Designing a minibinder against a Shewanella DP-EP family protein

The target is a DP-EP family protein from Shewanella, possibly a single domain of it.

Target sequence: MGSSNELDTHEVMVSVVKEGADFKFSFTPELVEVHEKECRVVYKFDKSNTFGLMFAGAVFPQTQEYEAELININGILEDIKSVKIKGAGDKLVIKNKNKKHGLIGFNLLLCTKDGACYKSQDPQINNSPKL

Starting binder sequence: QYSPALQLFLVIFKRLINALIDNPSMSESDFEFKVEFFLSFVKNNFGEDDDDDDDDDEPLTEEERELVKKYFKLFEKVVKEKRERRRKAKQ

In silico complex, binder last:
Amino acid sequence: MGSSNELDTHEVMVSVVKEGADFKFSFTPELVEVHEKECRVVYKFDKSNTFGLMFAGAVFPQTQEYEAELININGILEDIKSVKIKGAGDKLVIKNKNKKHGLIGFNLLLCTKDGACYKSQDPQINNSPKL
Amino acid sequence: QYSPALQLFLVIFKRLINALIDNPSMSESDFEFKVEFFLSFVKNNFGEDDDDDDDDDEPLTEEERELVKKYFKLFEKVVKEKRERRRKAKQ
């Protein structure tokens, strides 16, 4: 069963290039424009991933790390409902509620099968709820 | 056999815990990255689920849940001990 009920899906292709001991990631699109009330944003590697990299999660700037004045920029981070790893690391699915206008920057977490860990640069989601 | 998410958890746990235990000279930034990575991975893959997930991922068995809890507690213990050691080294 598992079919979602008309949830829009935004697919983002992740390209990777090895730079010395590190990787450089890029995203197509780099910015996901969201206008619908709830959606999935799905990250997938393209064929440039000859390195066996897998998705391990995402890190968002969270208010829990800073108690004071930088806390909840308009509640934008509350819009991220879940982050899930699918297909044994082949896909990362972010569910996004789009209740607050704003730009969400974050980092993808990635690993190899032997457990080496990496962090991407910031893909972005721009939420634009209807007025 | 274990779910793919648990298999990856065990690999990541083993690598990170060994790095934390075996590298007393690890930089503060590398240490905090490893802690952040593991905590985020656990939250994203084993935290409280949303209500509209598809069912292509099977729920963890009770055995699998107990393994995650066990190894997460061990990870927390190692992190606490390492933070304490780092704090004392600054005195």

Every structure and outcome here is a computed prediction, and none has been tested by experiment.

If the binder swaps V11->K, F33->R and F37->I are made together, does binding suffer?

Result: Yes, predicted binding is far worse, and the starting design remains the running best. Originally, V11 in the first helix rests against target D114. In the second helix, F33 lies on target C117, Y118 and K119, while F37 covers target A56, L109, L110 and C117. The variant has no reliable placement on the target. Stripping aromatic rings from a largely nonpolar patch is a plausible cause, but this design cannot separate the swaps.

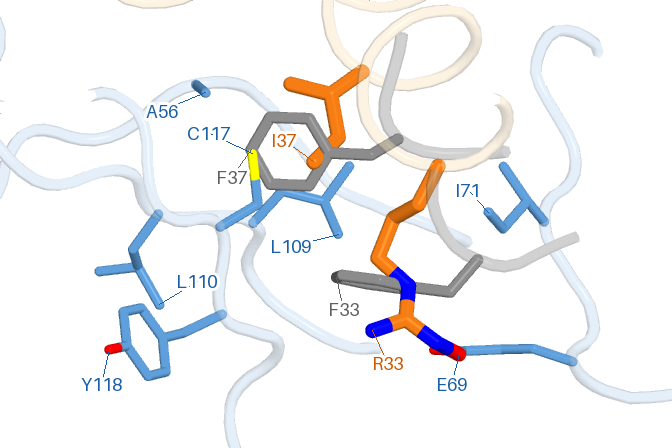
Binder F37->I and F33->R near target A56, L109, L110, C117 and Y118, with old side chains gray, new ones orange and target residues blue. Each close-up shows one of several predicted models, with close polar atoms joined by dashes; the text follows the consensus of the predictions, so the two can differ.

Is F41->Y, in the binder's second helix, worth pursuing?

Result: Yes, it is predicted to bind better and becomes the running best. Both rings pack against target A56. Elsewhere, binder L8 leaves target C111 and binder D52 loses its salt bridge to target K81. Tyrosine keeps the aromatic surface and adds a hydroxyl, but the contacts do not explain the gain.

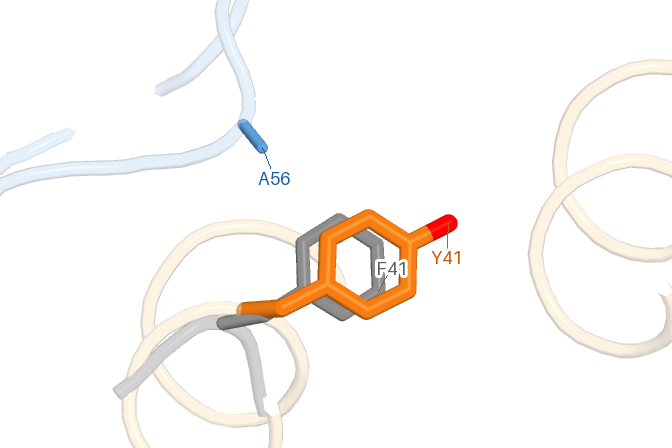
Binder F41->Y beside target A56.

Is the binder swap F37->L positive, negative or neutral for affinity?

Result: Strongly negative, by prediction, so F37 stays. The phenylalanine spans target A56, L109, L110 and C117, and with leucine there is no trustworthy bound arrangement. Leucine is also hydrophobic, which suggests that this patch needs the size or flat shape of the ring.

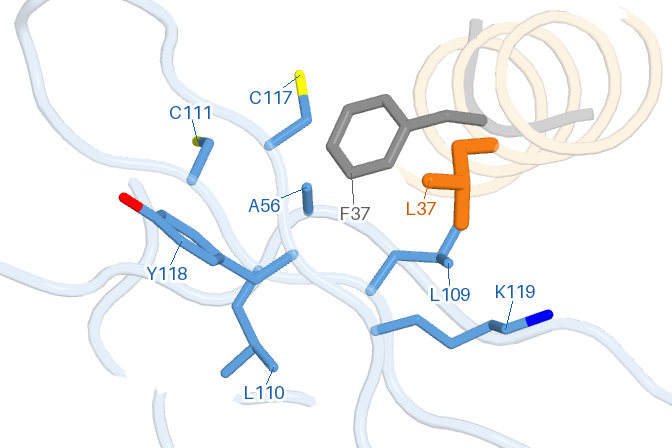
Binder F37->L overlaid on the earlier pose, near target A56, L109, L110 and C117.

Should we worry about I12->V in the binder's first helix?

Result: Yes, binding is predicted to worsen, and the swap is dropped. I12 packs against target C111, whereas valine, one carbon smaller, holds no lasting contact. Binder N45 also loses a hydrogen bond to the backbone of target A56, although binder N44 gains a backbone hydrogen bond with target I85. Isoleucine's extra reach probably matters here.

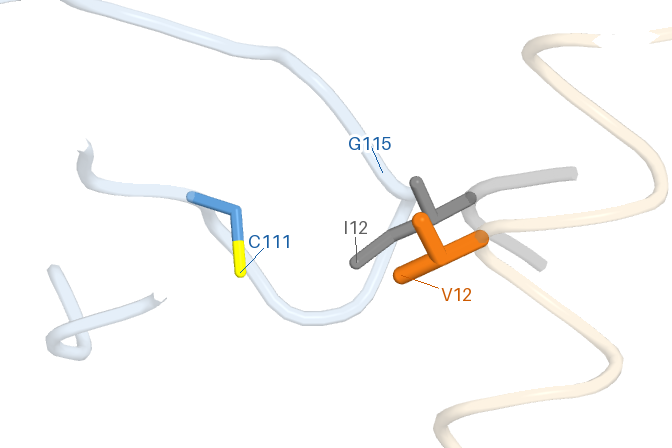
Binder I12->V near target C111 and G115.

Which tag fits R15->A in the binder's first helix: better, worse or tie?

Result: Worse in predicted binding, so arginine stays. R15 forms a salt bridge with target D114, hydrogen bonds to its backbone, and lies along target G115 and A116. Alanine only grazes target K113, D114 and G115. A new contact between binder V11 and target K113 apparently cannot replace a long, positive side chain holding this acidic turn.

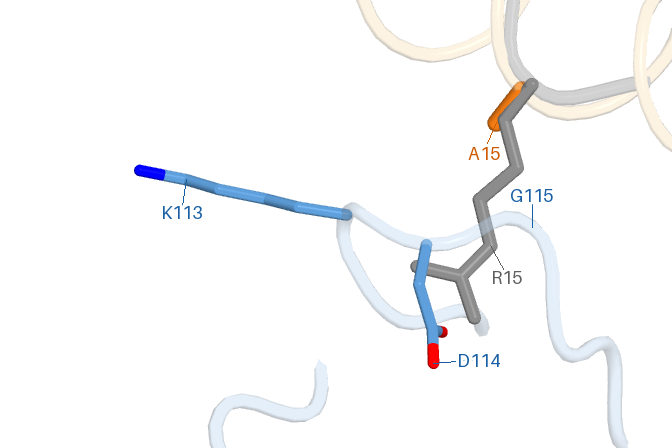
Binder R15->A near target K113, D114 and G115, with the old binder overlaid on the new pose.

Would D49->E, in the binder's acidic loop, cost any binding?

Result: No, predicted binding holds about steady, and the running best is unchanged. D49 makes a salt bridge with target K84, while the longer glutamate finds no consistent partner. That bridge seems to contribute little, perhaps because the loop is flexible and has other acidic residues close by.

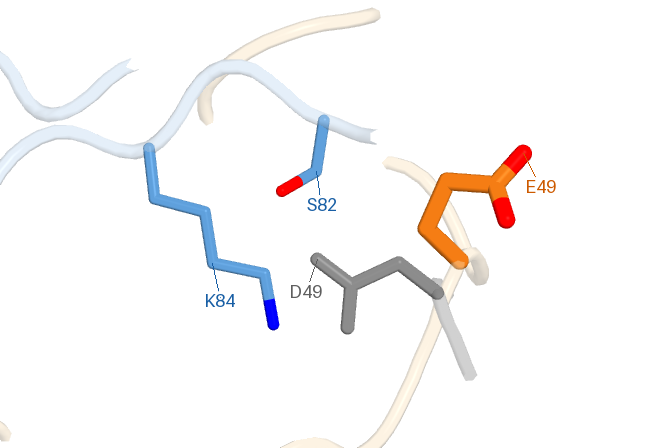
Binder D49->E near target S82 and K84.

Does the binder swap F37->A deserve a follow-up?

Result: No, it is expected to bind far worse and is set aside. A lone methyl replaces the ring that covered target A56, L109, L110 and C117, and no dependable pose emerges. Taken with the leucine variant, this points to F37 as an anchor that smaller nonpolar side chains cannot replace.

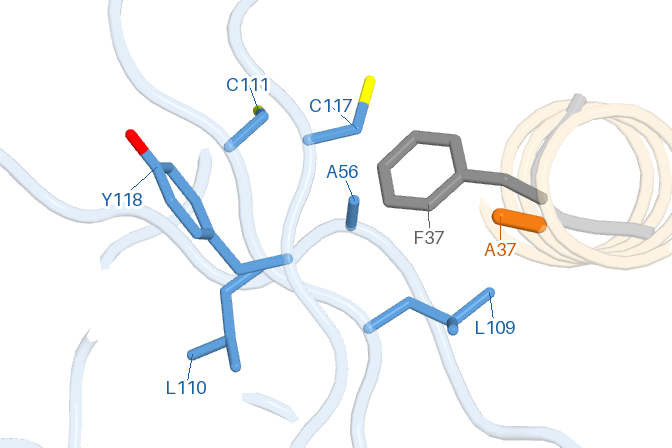
Binder F37->A overlaid on the earlier pose, near target A56, L109, L110 and C117.

How do the binder swaps V11->T, N44->H and E76->K rate together: positive, negative or neutral?

Result: Positive for predicted affinity, and all three join F41->Y in the running best. T11 rests on target D114 as valine did. In the second helix, H44 keeps asparagine's packing on target G57 and V83 and its hydrogen bond to the backbone of target A58, and now packs against A58 too. Position 76, in the third helix, has no steady contact before or after. The histidine ring may fit the strand more fully, and lysine may suit nearby acidic target residues, but no single swap can take the credit.

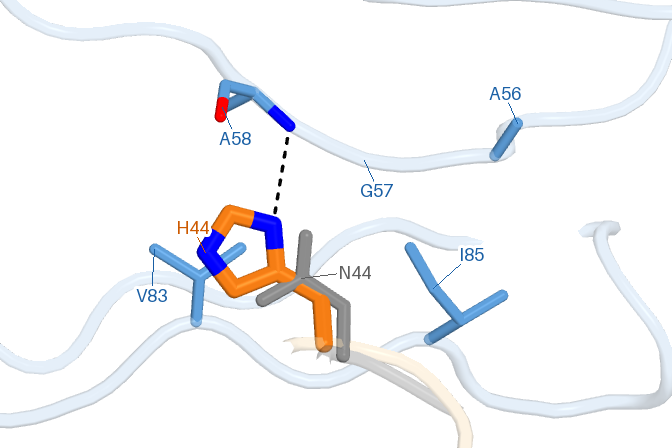
Binder N44->H near target G57, A58, V83 and I85.

Is the binder swap Y41->V a cause for concern?

Result: Yes, predicted binding falls sharply, so tyrosine stays. Valine still touches target A56, but the binder shifts. Binder L8 comes off target M54 and K113, and binder E36 loses its salt bridge with target K119. New hydrogen bonds form from binder R15 to the backbone of target G115 and from binder D51 to target S82. The bulk of phenylalanine or tyrosine probably helps seat the helices, and valine is also less suited to a helix.

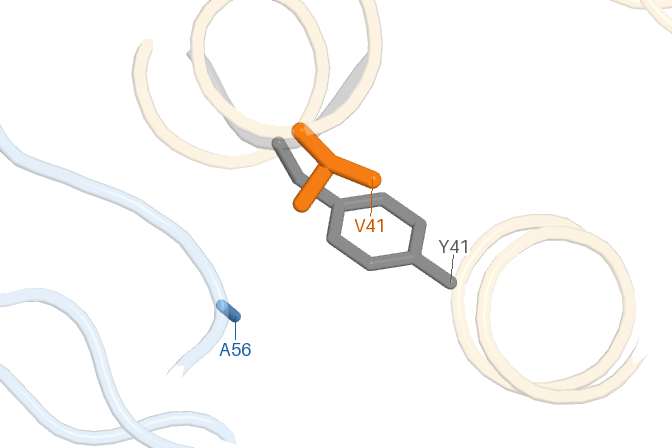
Binder Y41->V beside target A56.

Better, worse or tie for L16->M in the binder's first helix?

Result: Worse, according to the prediction, and leucine is kept. Both side chains pack against target C117, so the contacts offer no clear explanation. Branched leucine may fill the space more snugly than flexible methionine.

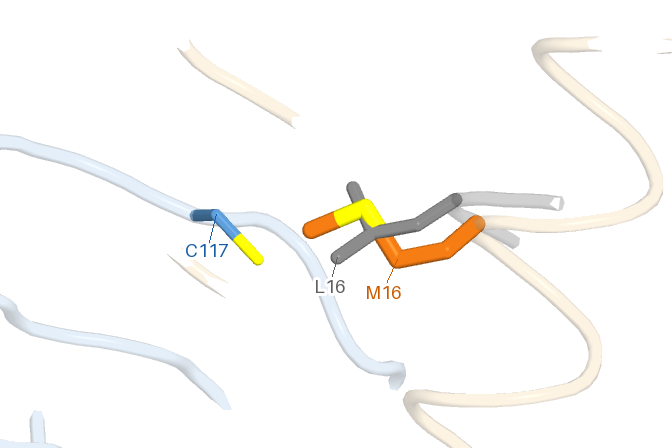
Binder L16->M beside target C117.

If N45 in the binder's second helix is swapped, N45->Y, does binding suffer?

Result: Yes, modelled binding declines, and the swap is not kept. N45 hydrogen bonds to the backbone of target A56 and packs against target I85. Tyrosine keeps I85 and reaches target A88, but gives up the hydrogen bond. Binder H44 gains packing and a backbone hydrogen bond with I85, while binder E36 parts from target K119. The added surface seems a poor trade for a well-placed amide.

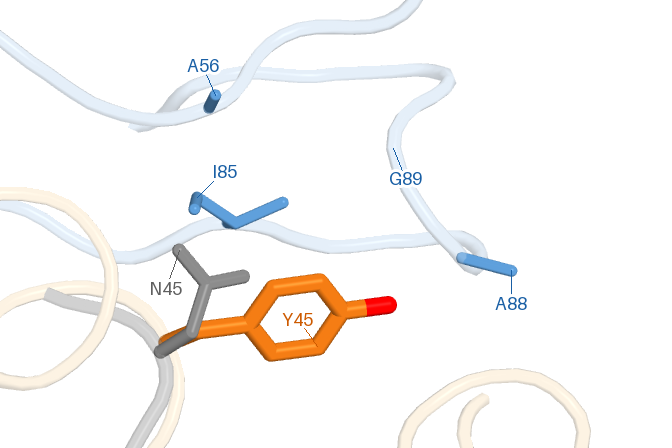
Binder N45->Y near target A56, I85 and A88.

Is R83->N, in the binder's third helix, worth taking further?

Result: Not for binding, which is predicted to stay about the same, so R83 remains. Its salt bridge with target E67 gives way to asparagine packing on target Y66. Binder E32, L39 and K76 also pick up contacts with target Y66, I71 and A68, respectively. Either these changes offset one another or this part of the interface counts for little.

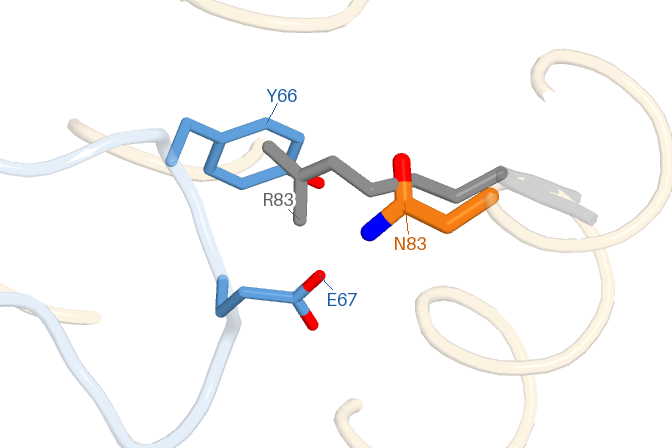
Binder R83->N near target Y66 and E67.

How does the binder swap R83->Y rate for affinity: positive, negative or neutral?

Result: Most likely neutral in the prediction, and the running best stands. Tyrosine packs against target E67 in place of the salt bridge, and binder E32 gains packing and a hydrogen bond with target Y66. With arginine, asparagine and tyrosine faring alike, position 83 appears tolerant.

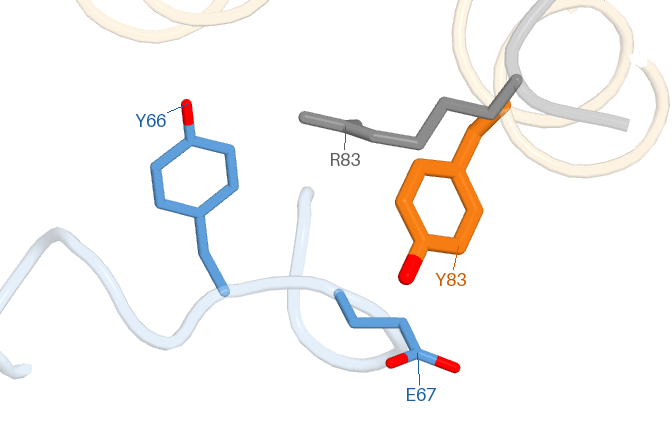
Binder R83->Y near target Y66 and E67.

Should we be uneasy about combining the binder swaps R15->K, Y41->W and D54->N?

Result: Yes, the combination is predicted to bind far worse, and none of it is carried forward. K15 keeps the hydrogen bond to the backbone of target D114 and the packing on target G115, but loses the salt bridge and target A116. W41 still sits on target A56. In the loop, D54 only brushed target K86 and N54 has no stable contact, while binder D53 now pairs with that lysine. Binder L16 also leaves target C117. Lysine's smaller charged group or tryptophan's bulk could be responsible, but neither is tested alone.

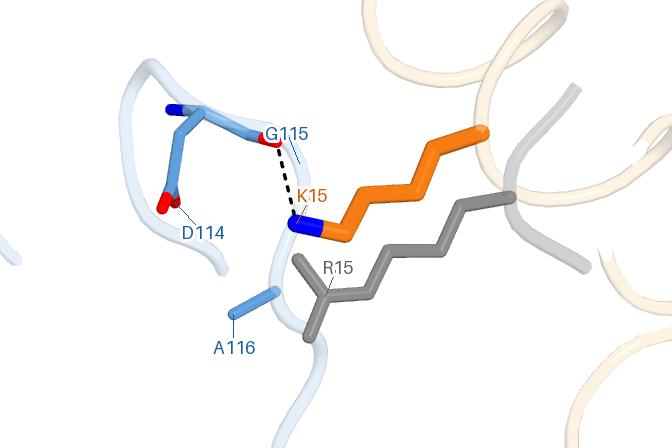
Binder R15->K near target D114, G115 and A116.

Does E36->M, in the binder's second helix, come out better, worse or tied?

Result: Better in predicted binding, and it enters the running best. E36 packed on target V59 and formed a salt bridge with target K119. Methionine instead lies against target E65 and L70. Its neighbors join in, with binder V35 meeting E65 and binder L39 meeting both E65 and L70. An uncharged, hydrophobic side chain probably lets this face of the helix settle against a leucine and an acidic residue, outweighing the lost salt bridge.

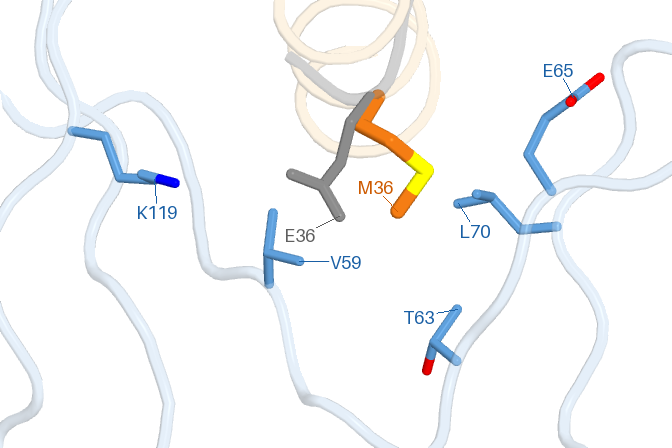
Binder E36->M near target V59, E65, L70 and K119.

Would binding weaken with S40->Q in the binder's second helix?

Result: Yes, it is predicted to weaken, so serine stays. S40 sits in light contact with target A58, V59, L70 and L109. Glutamine packs against L109, but binder V35 and M36 lose target E65, and M36 also loses target L70. The larger polar side chain may wedge the helix away from that patch.

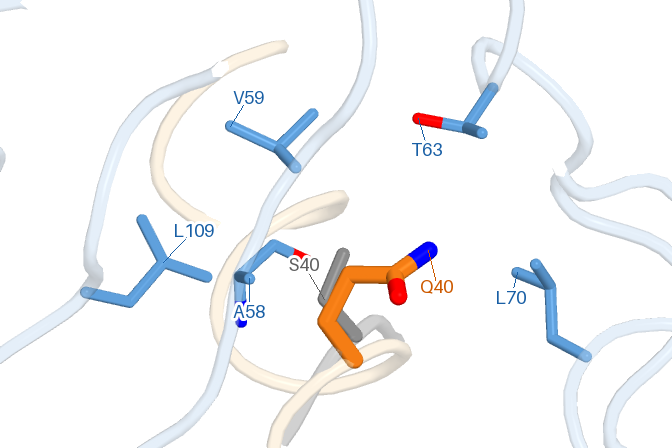
Binder S40->Q near target A58, V59, L70 and L109.

Is the binder swap R15->D one to pursue?

Result: No, its predicted binding is far worse, and it is discarded. Aspartate scarcely reaches target D114 and G115, losing arginine's salt bridge, hydrogen bond and packing. Binder V35 and M36 also lose their hold around target E65 and L70, although binder F37 gains target C111 and binder S40 hydrogen bonds to the backbone of target A58. Repulsion from D114 may explain why this costs more than alanine did.

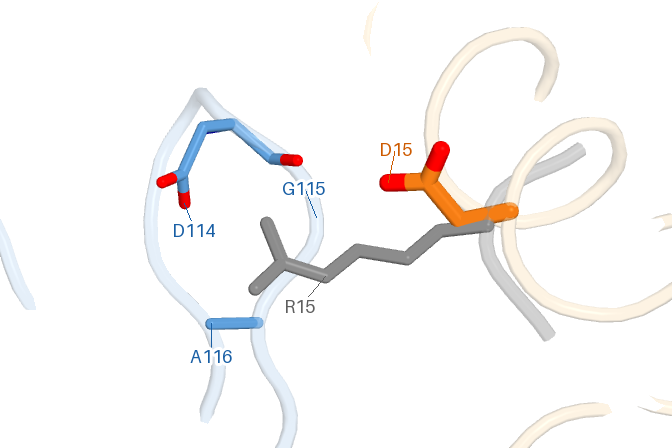
Binder R15->D near target D114, G115 and A116.

Positive, negative or neutral: how does the binder swap R15->Y affect affinity?

Result: The computed effect is strongly negative, and R15 is retained. Tyrosine still packs along target G115 and A116 but makes neither the salt bridge nor the hydrogen bond with target D114. Binder L8 also loses target K113, and binder K80 loses target E67 and A68. Packing alone seems insufficient here, and a rigid ring may disturb the fit more than alanine does.

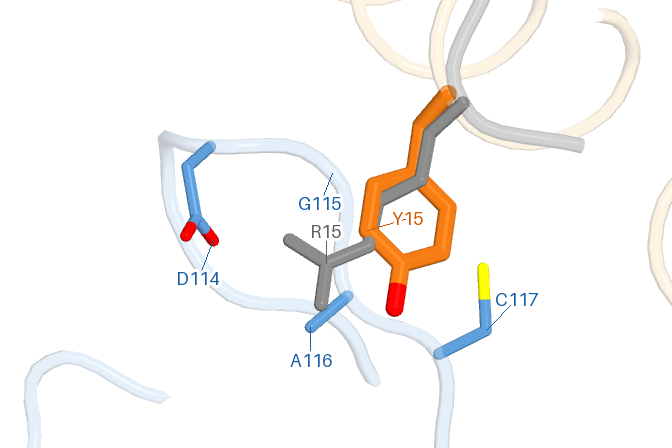
Binder R15->Y near target D114, G115, A116 and C117.

Is there reason to worry about the binder swap N45->D?

Result: Yes, binding is expected to worsen, so asparagine stays. Aspartate still packs on target I85 but loses the hydrogen bond to the backbone of target A56. Binder V35, M36 and L39 all leave target E65, while binder S40 gains a hydrogen bond to the backbone of target A58. Aspartate has nearly asparagine's shape but lacks its donor group. Since tyrosine loses the same bond, the amide is probably what matters.

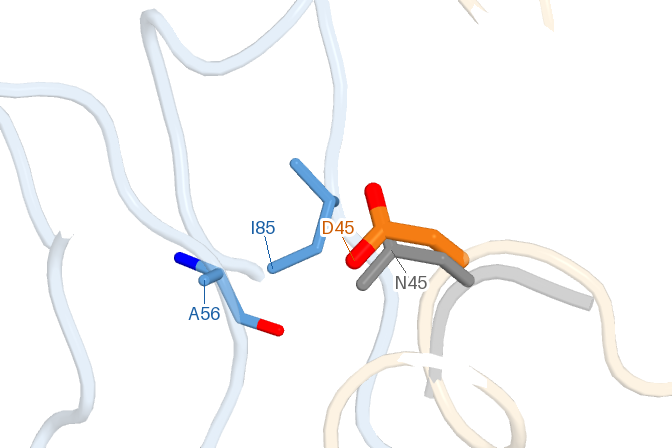
Binder N45->D near target A56 and I85.

The best design overall carries V11->T, E36->M, F41->Y, N44->H and E76->K. It is predicted to bind far better than the starting design, with a confidently modelled interface.

Final binder sequence: QYSPALQLFLTIFKRLINALIDNPSMSESDFEFKVMFFLSYVKHNFGEDDDDDDDDDEPLTEEERELVKKYFKLFKKVVKEKRERRRKAKQ

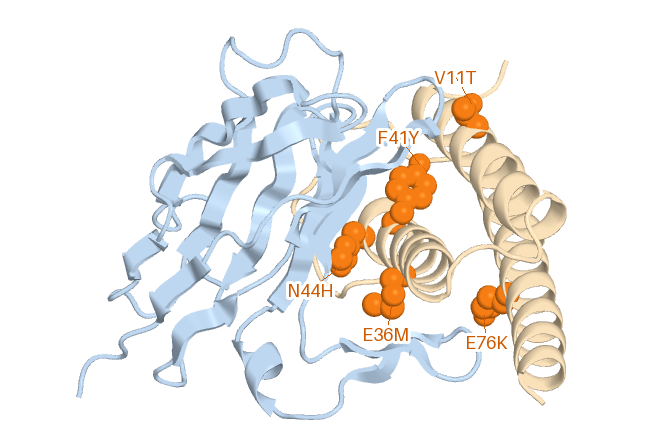
The final complex, with the target pale blue, the binder pale orange and the side chains that differ from the start shown as orange spheres.

The predictions favor a binder with an aromatic core. Binder F37 covers target A56, L109, L110 and C117, and leucine or alanine there is very costly. Position 41 does best with tyrosine over target A56, ahead of phenylalanine and far ahead of valine. Binder F33 lies on target C117, Y118 and K119, though it is never changed alone. Beside this core, isoleucine at 12 and leucine at 16 suit target C111 and C117 better than valine and methionine, respectively.

Around the core, the predictions favor specific polar partners. Arginine at binder position 15 engages both the charge and the backbone of target D114, and small, acidic or aromatic replacements are best avoided. Asparagine at 45 hydrogen bonds to the backbone of target A56, which tyrosine and aspartate do not. Histidine at 44 fits along target G57 and A58, although its benefit is not separated from that of T11 and K76.

Toward target E65 and L70, the predictions favor methionine over glutamate at binder position 36, and small serine over glutamine at 40. The salt bridges from binder positions 49 and 83 appear dispensable, so those positions leave more freedom.